Scientist: The target is holo-[acyl-carrier-protein] synthase: MKVIGIGIDVVEVDRIKSSVEEFSERFLNRVFTKSEQEYCHKQKMPELHLAARFAAKEAVAKAFGTGIGTELGWLDMEILRKESGEPEVQLRGDAKEYARQRRVKQIMVSLTHAKQYAAANAVILGT

The starting binder is a nanobody, numbered sequentially along its chain: DVQLVESGGGLVQPGGSLRLSCAASESLFNIRFMAWYRQGPGEQRELVAVISDFRITFYADSVKGRFTISRDNAKNMVYLLMSNLRPEDTAVYYCNRRRKNPWGQGTQVTVSS

Backbone model:
């Protein structure tokens, strides 16, 4: 088991807030799964949690070395929570197959936020 | 205020393609949304496409699947790739930001057999 890649991203919460204010569900549906939206909107300040998940998807894409695109789309990644509360990444569709081709065995993520910023890192492990 | 110069319009047959360009007078790095609009003969200016500083895109239903907006912040350029053009796409096309800003002269696109 070896590190295939690492990624980090920091995003201004106001940029996420502006996108939601401008495009509402159109923005949300382009970037977040229904489950992610439902979780975030239950929180006191949804924009913080949305920003953190945005940063997590960017960090995962950076760790793959591709960025968000045809191999890894926004909706091909879902940021979930384990029963422990720990974040988890689930890949879907073409991204899942792409990860298999890259011999990825595990994707680890960590998320955090403050008033103005959200950040995430990702580590991809494989053979 | 950001000055915007549109180019790339022309006469094209139905089903054809054109790529419009928009040169901005200042850096796009701090402009959250850039957009293309169009105004047909006797019509009001309508929104065609928007791209955020995250490069997330939104399209009017009439052009979805046929038009692609993009931005190159390093070159201060916004683009509109138009494919499968129809006579109804005939208009003067303008780029602008999603805040109050003067309009450029636009670029004419004419789709005719």
């Amino acid at each position: 088991m070896k590190v295939i890649g690492i990624g980090i991203d920091v995003v201004e919460v106001d940029r996420i807030k502006s996108s939601v204010e401008e495009f509402s569900e159109r923005f949300l549906n382009r970037v977040f799964t229904k489950s992610e939206q439902e979780y975030c909107h239950k929180q006191k300040m949804p924009e913080l949690h949305l920003a953190a998940r945005f940063a997590a998807k960017e960090a995962v894409a950076k760790a793959f070395g591709t960025g968000i695109g045809t191999e890894l789309g926004w909706l091909d990644m879902e940021i979930l929570r384990k029963e422990s509360g720990e974040p988890e990444v689930q890949l879907r569709g073409d991204a899942k197959e792409y990860a298999r081709q890259r011999r990825v065995k595990q994707i680890m993520v960590s998320l955090t936020h403050a008033k103005q910023y959200a950040a995430a890192n990702a580590v991809i492990l494989g053979t | 205020d950001v000055q915007l110069v549109e180019s790339g319009g022309g006469l094209v047959q139905p089903g054809g393609s054109l790529r419009l360009s928009c040169a901005a007078s200042e850096s796009l790095f701090n402009i959250r949304f850039m957009a293309w609009y169009r105004q047909g003969p006797g019509e009001q200016r309508e929104l065609v496409a928007v791209i955020s500083d995250f490069r997330i895109t939104f399209y009017a239903d009439s052009v979805k699947g046929r038009f692609t907006i993009s931005r190159d912040n390093a070159k201060n350029m916004v683009y509109l790739l138009m494919s499968n053009l129809r006579p109804e796409d005939t208009a003067v096309y303008y780029c602008n930001r999603r805040r109050k800003n003067p309009w450029g002269q636009g670029t004419q696109v004419t789709v005719s057999s």

Colleague: Every structure and outcome here is a prediction, and none comes from a binding measurement.

Scientist: What happens with Asp53Gln? In the starting binder, Asp53 sits in CDR2 and forms a salt bridge with the target's Arg15.

Colleague: Predicted affinity is far lower, and the mutant has no reliable binding pose. Glutamine can form hydrogen bonds, but it is longer and uncharged, so losing the charge pair with Arg15 is a likely cause. The starting design remains the running best.

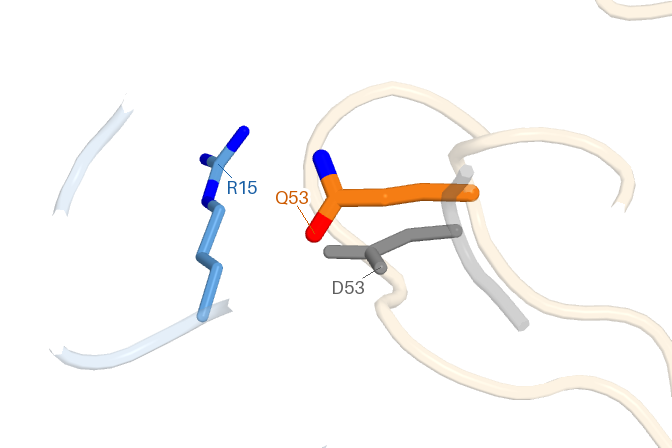
Asp53Gln beside the target's Arg15, with the old side chain in gray, the new one in orange and target residues in blue. Throughout, dashed lines are the polar contacts of just the one model drawn; the description keeps to bonds found in a majority of the models.

Scientist: How about Asp53Asn/Tyr59Met? Besides that salt bridge, this involves the binder's Tyr59 in CDR2, whose backbone hydrogen-bonds to the target's Arg26.

Colleague: It underperforms badly in silico, again without a trustworthy pose. Asparagine keeps roughly the shape of aspartate, which points toward the missing charge, although Tyr59Met may share the blame.

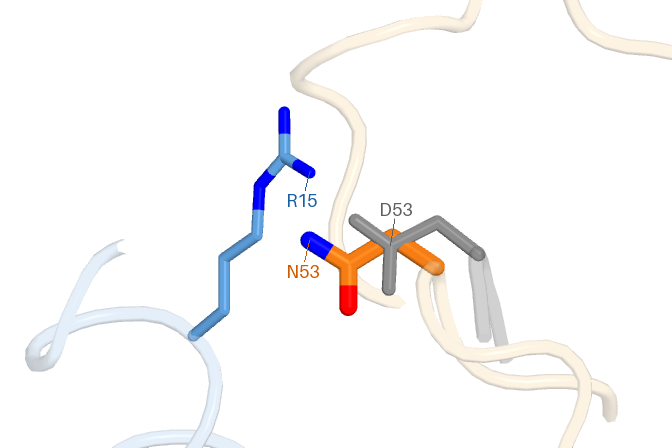
Asp53Asn, shown with the target's Arg15.

Scientist: And Phe33Leu/Asp53Gly? The binder's Phe33, in CDR1, lies against the target's Ser18, Glu22 and Phe23, while Asp53 pairs with Arg15.

Colleague: There is a large drop in predicted affinity, and the binder's placement is uncertain. Glycine removes the acidic side chain and leucine replaces a broad ring, so two contact sites may weaken at once. Their effects can't be separated, and neither edit is kept.

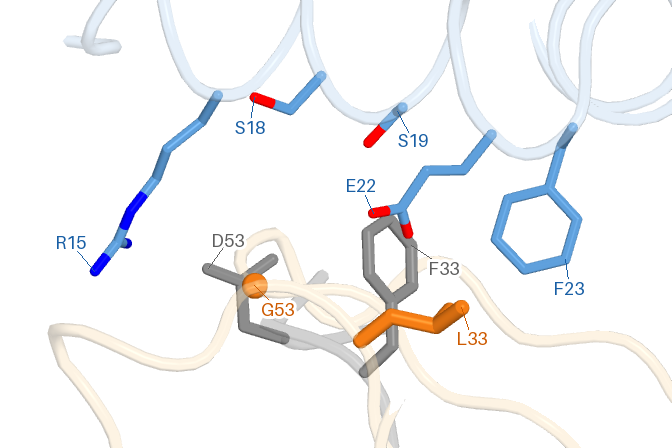
Phe33Leu/Asp53Gly, with the target's Arg15, Ser18, Ser19, Glu22 and Phe23.

Scientist: What about Phe54Tyr/Tyr59Phe? The binder's Phe54, in CDR2, nestles among the target's Val11, Arg15, Ile16 and its own Phe54. Binder Tyr59 has the backbone bond to Arg26.

Colleague: This mutant underperforms the running best in silico and yields no dependable pose. A hydroxyl at position 54 may fit poorly in those largely nonpolar surroundings, but the hydroxyl removed at 59 could matter too.

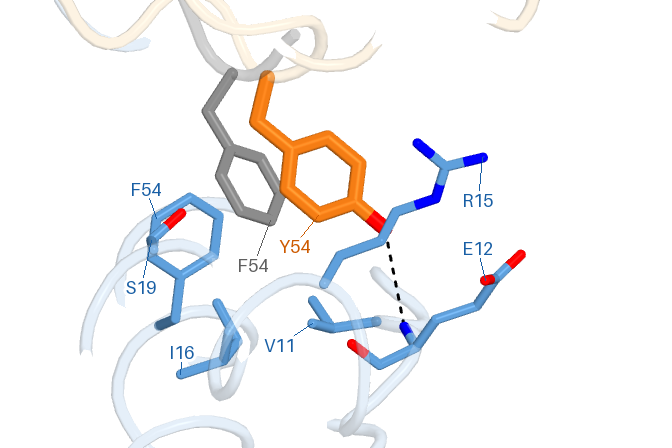
Phe54Tyr among the target's Val11, Glu12, Arg15, Ile16, Ser19 and Phe54.

Scientist: What does Ser52Thr/Phe54Leu do? The binder's Ser52, also in CDR2, has no consistent contact, and its Phe54 occupies that same nonpolar patch.

Colleague: Predicted affinity is higher, making this the running best. Thr52 now touches the target's Phe23. Leu54 gives up Val11 but reaches Phe27, keeping the target's Arg15, Ile16 and Phe54. The binder's Asp53 also settles against Arg15, though its Arg32 comes close to that like charge. Threonine's extra methyl may fill a gap, and leucine may fit the patch more comfortably, but this pair doesn't show which matters more.

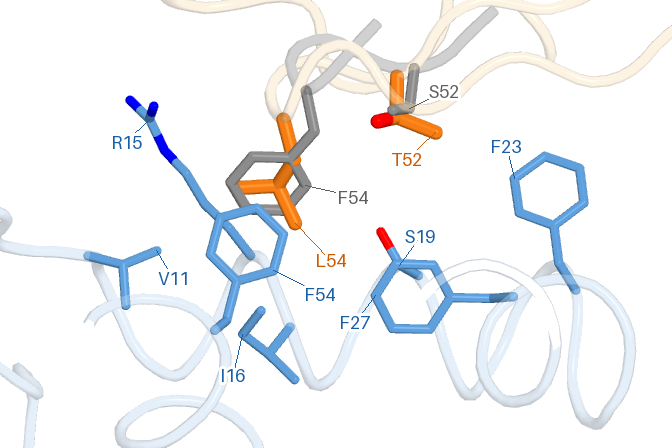
Ser52Thr/Phe54Leu, with the target's Val11, Arg15, Ile16, Ser19, Phe23, Phe27 and Phe54.

Scientist: Building on that, how does Phe29Tyr/Phe58Asn fare? The binder's Phe29, in CDR1, only grazes the target's Arg15. Its Phe58, in CDR2, rests on the target's Phe23, Arg26 and Phe27.

Colleague: It underperforms by a wide margin in silico, and no convincing pose emerges. Phe58Asn is the likelier culprit, since a small polar amide can hardly replace a ring lying against two aromatic residues. Still, it isn't tested alone.

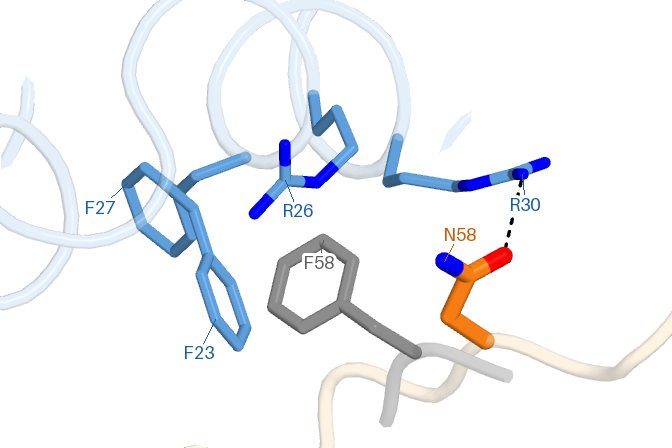
Phe58Asn, shown with the target's Phe23, Arg26, Phe27 and Arg30.

Scientist: And Leu28Ile/Thr57Ala? The binder's Leu28, in CDR1, makes no lasting contact, and its Thr57, in CDR2, hydrogen-bonds through the backbone to the target's Arg30.

Colleague: The mutant outperforms the running best in silico and takes its place. Ile28 stays off the target, and Ala57 keeps the backbone bond, which needs no particular side chain. Elsewhere, the binder's Asp53 gains a backbone hydrogen bond with Arg15, while its Arg32 stops leaning on Arg15 and its Phe33 loses touch with Ser19. The loops may settle differently, but the contacts don't clearly explain the gain.

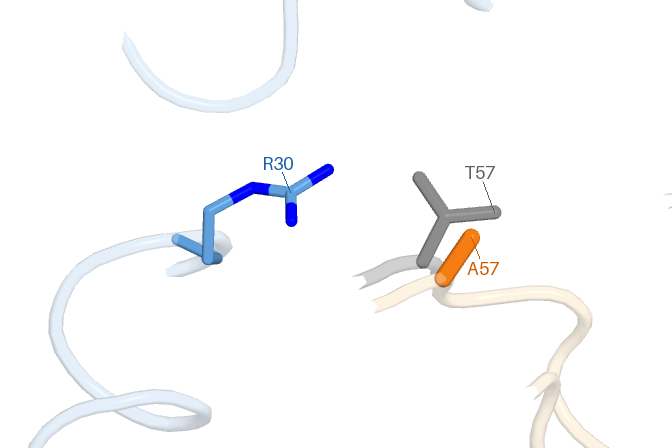
Thr57Ala next to the target's Arg30.

Scientist: What about Phe33Asn alone? The binder's ring currently covers the target's Ser18, Glu22 and Phe23.

Colleague: Predicted affinity is lower. Asn33 hydrogen-bonds to Glu22 and still touches Phe23, but the Ser18 contact goes, as does the backbone bond between the binder's Asp53 and Arg15. One new hydrogen bond apparently doesn't make up for a ring's broad coverage of this helix, so Phe33 stays.

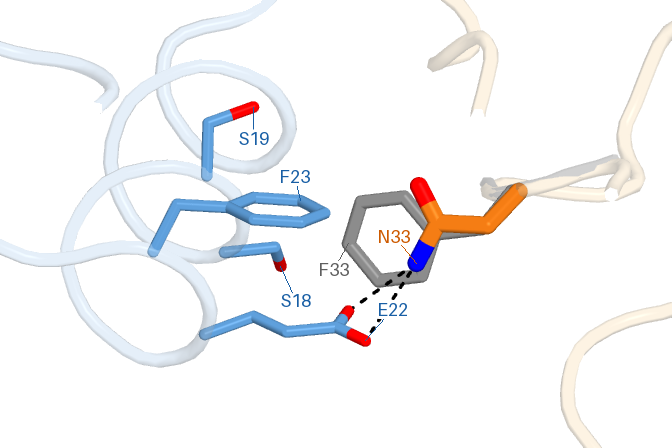
Phe33Asn, with the target's Ser18, Ser19, Glu22 and Phe23.

Scientist: How does Asn30Asp do? The binder's Asn30, in CDR1, just brushes the target's Arg15.

Colleague: Predicted affinity is essentially unchanged, and the edit isn't kept. Asp30 does form a salt bridge with Arg15. That arginine already pairs with the binder's Asp53, so a second acid at the edge of the interface may have little to add.

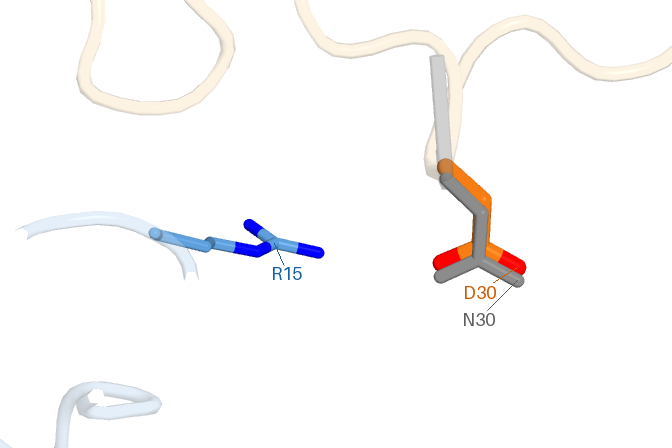
Asn30Asp beside the target's Arg15.

Scientist: And Phe58Tyr, where the binder's ring sits on the target's Phe23, Arg26 and Phe27?

Colleague: It performs about level with the running best in silico. Tyr58 retains all those contacts, though the binder's Ile56 loses the target's Val31. The ring seems to be what counts, with the hydroxyl tolerated but unrewarded. Phe58 stays.

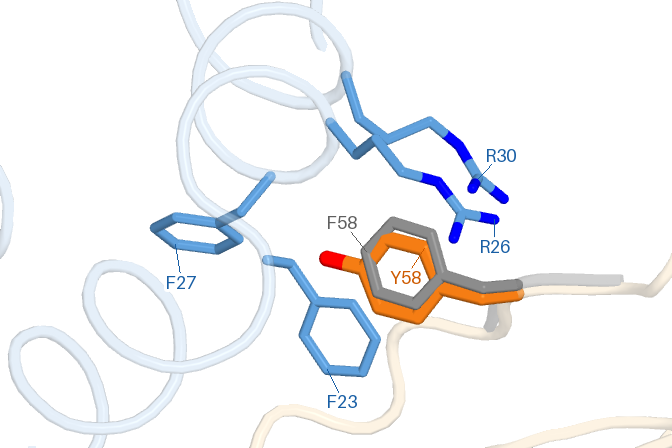
Phe58Tyr against the target's Phe23, Arg26, Phe27 and Arg30.

Scientist: What happens with Arg98Tyr? The binder's Arg98, in CDR3, makes a salt bridge with the target's Glu22.

Colleague: Predicted affinity is higher, and this becomes the running best. Tyr98 lies against both Glu22 and Phe23, while the neighboring binder residue Arg99 takes over the salt bridge. The binder's Phe33 also regains Ser19, and its Ile56 reaches Arg30. The likely benefit is added aromatic packing while Glu22 still has a positive partner.

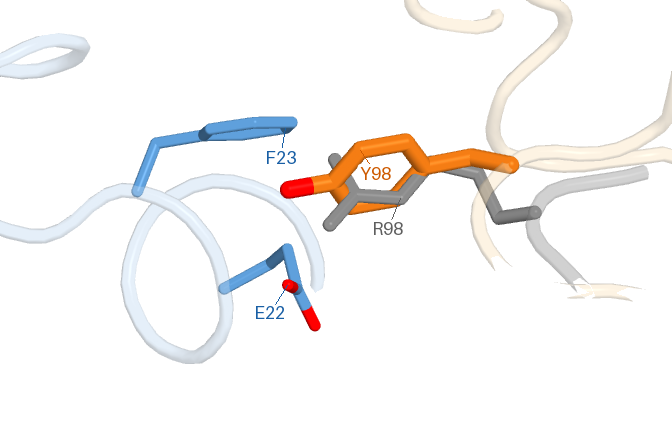
Arg98Tyr, shown with the target's Glu22 and Phe23.

Scientist: From there, what about Phe33Leu/Leu54Ile? The binder's Phe33 now spans the target's Ser18, Ser19, Glu22 and Phe23, and its Leu54 meets the target's Arg15, Ile16, Phe27 and Phe54.

Colleague: That pair underperforms in silico. Leu33 loses both serines, and Ile54 loses Ile16. The binder's Arg32 picks up packing against Ser18, but its Ile56 leaves Arg30 and its Tyr98 leaves Phe23. Both new side chains are hydrophobic, so shape probably matters as well, though I can't divide the loss between them.

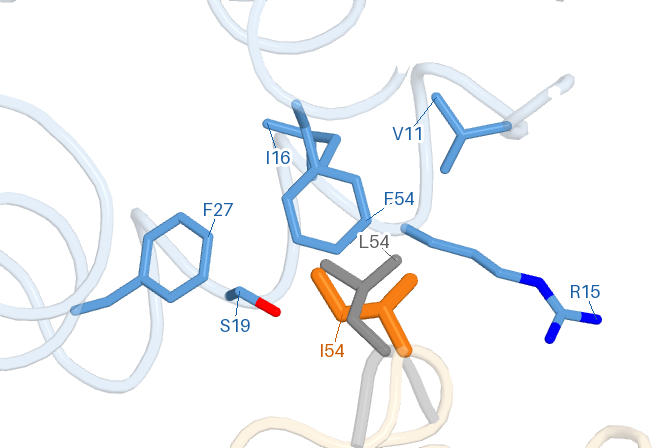
Leu54Ile among the target's Val11, Arg15, Ile16, Ser19, Phe27 and Phe54.

Scientist: And Phe29Pro/Leu54Thr? The binder's Phe29 makes only glancing contact with Arg15, and its Leu54 sits against the target's Arg15, Ile16, Phe27 and Phe54.

Colleague: Predicted affinity comes out lower. Pro29 still only skims Arg15, while Thr54 keeps the target's Arg15 and Phe54 but loses Ile16 and Phe27. A short, partly polar side chain probably underfills the patch, although proline could also alter CDR1. The running best stands.

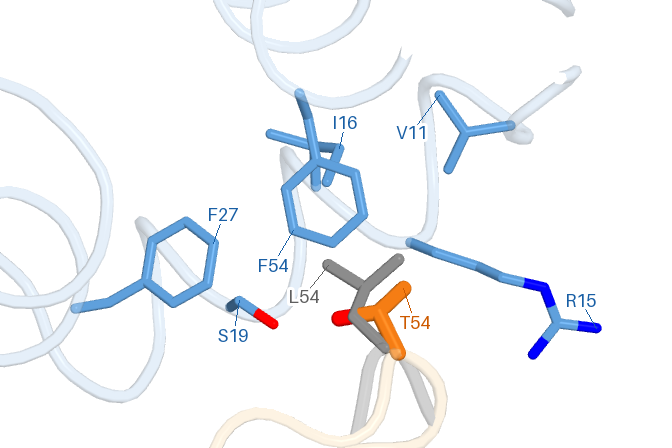
Leu54Thr, with the target's Val11, Arg15, Ile16, Ser19, Phe27 and Phe54.

Scientist: What does Asn30Asp do in this background, where the binder's Asn30 has no regular contact with the target?

Colleague: In silico it makes no appreciable difference. Asp30 makes no stable contact either, so the salt bridge seen earlier doesn't recur. The position appears peripheral, and Asn30 stays.

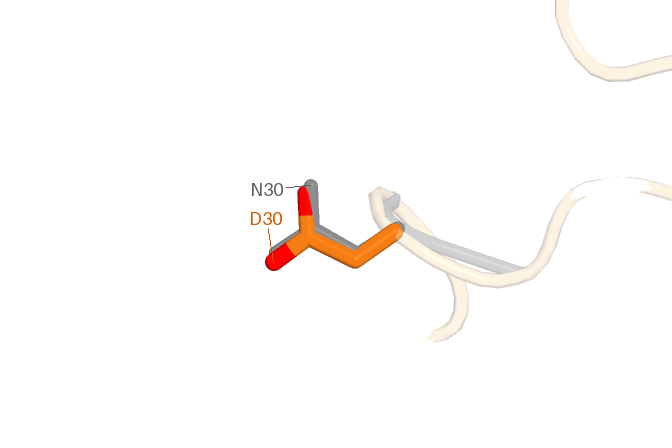
Asn30Asp, with no target residue near enough to be drawn.

Scientist: How about Thr52Ser/Tyr98Arg, which restores two starting residues? The binder's Thr52 touches the target's Phe23, and its Tyr98 touches Glu22 and Phe23.

Colleague: Predicted affinity is much lower, so neither is kept. Arg98 recovers its salt bridge with Glu22, but Ser52 merely brushes Ser19, and both positions lose Phe23. The binder's Phe33 also comes away from Ser18 and Ser19, and its Ile56 from Arg30. I infer that surrounding Phe23 helps seat the wider interface.

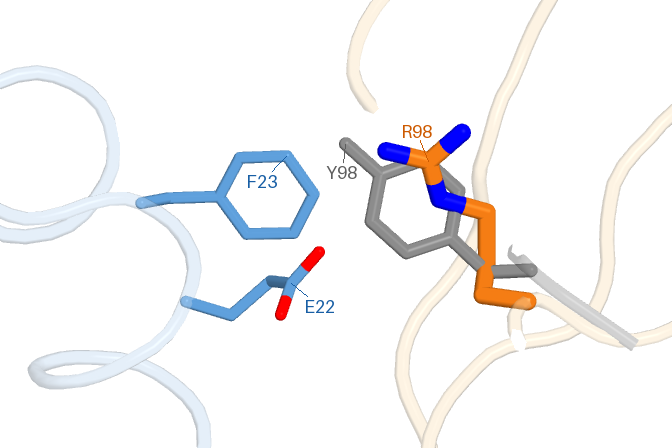
Tyr98Arg beside the target's Glu22 and Phe23.

Scientist: And Phe33Val/Arg99Tyr? The binder's Phe33 covers the target's Ser18, Ser19, Glu22 and Phe23, and its Arg99, in CDR3, holds the salt bridge with Glu22.

Colleague: The mutant underperforms the running best in silico. Val33 reaches only Phe23, and Tyr99 hardly meets Glu22. Unlike with Arg98Tyr, no other arginine takes over the salt bridge. Lost coverage and lost charge pairing may both contribute.

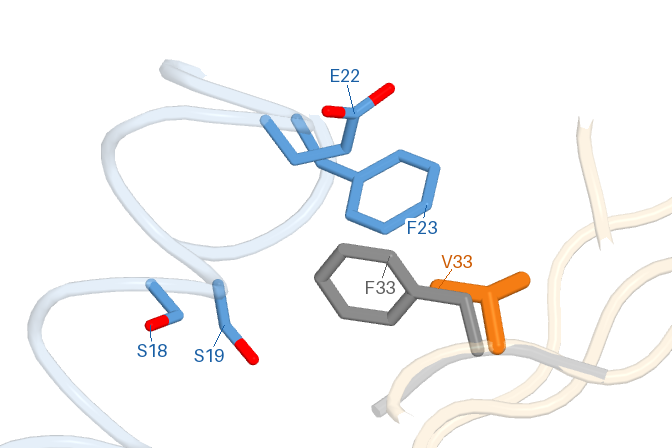
Phe33Val, with the target's Ser18, Ser19, Glu22 and Phe23.

Scientist: Which design is best overall?

Colleague: The one carrying Leu28Ile/Ser52Thr/Phe54Leu/Thr57Ala/Arg98Tyr. Its predicted affinity is far higher than the starting design's, and its interface is modelled with confidence.

Its sequence is: DVQLVESGGGLVQPGGSLRLSCAASESIFNIRFMAWYRQGPGEQRELVAVITDLRIAFYADSVKGRFTISRDNAKNMVYLLMSNLRPEDTAVYYCNRYRKNPWGQGTQVTVSS

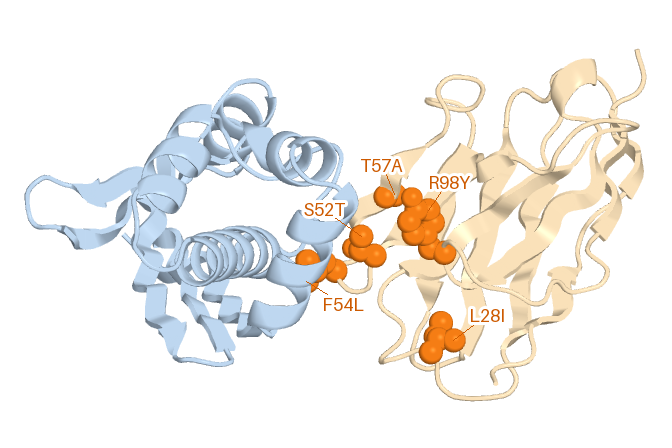
The whole final complex, with the target in pale blue, the binder in pale orange and the side chains that differ from the start as orange spheres.

Scientist: So what does this target want from a binder?

Colleague: The predictions favor nonpolar cover over its helices, supported by two charge pairs. The target's Phe23 is the hub, surrounded by the binder's Phe33, Val50, Thr52, Phe58 and Tyr98. They favor aromatic rings at binder positions 33, 58 and 98, with either phenylalanine or tyrosine at 58, and threonine at 52. Leucine at 54 suits the patch around the target's Ile16, Phe27 and Phe54, while the binder's Ile56 extends the packing to Val31 and Trp74. Position 57 bonds to the target's Arg30 through its backbone, so alanine suffices.

For charge, they favor the binder's Asp53 opposite Arg15 and a CDR3 arginine opposite Glu22. They argue against neutralizing position 53 or shrinking the ring at 33. With less certainty, because those edits come in pairs, they also disfavor a small polar residue at 58, tyrosine, isoleucine or threonine at 54, and leaving Glu22 without a positive partner. An extra acid at binder position 30 brings no predicted benefit.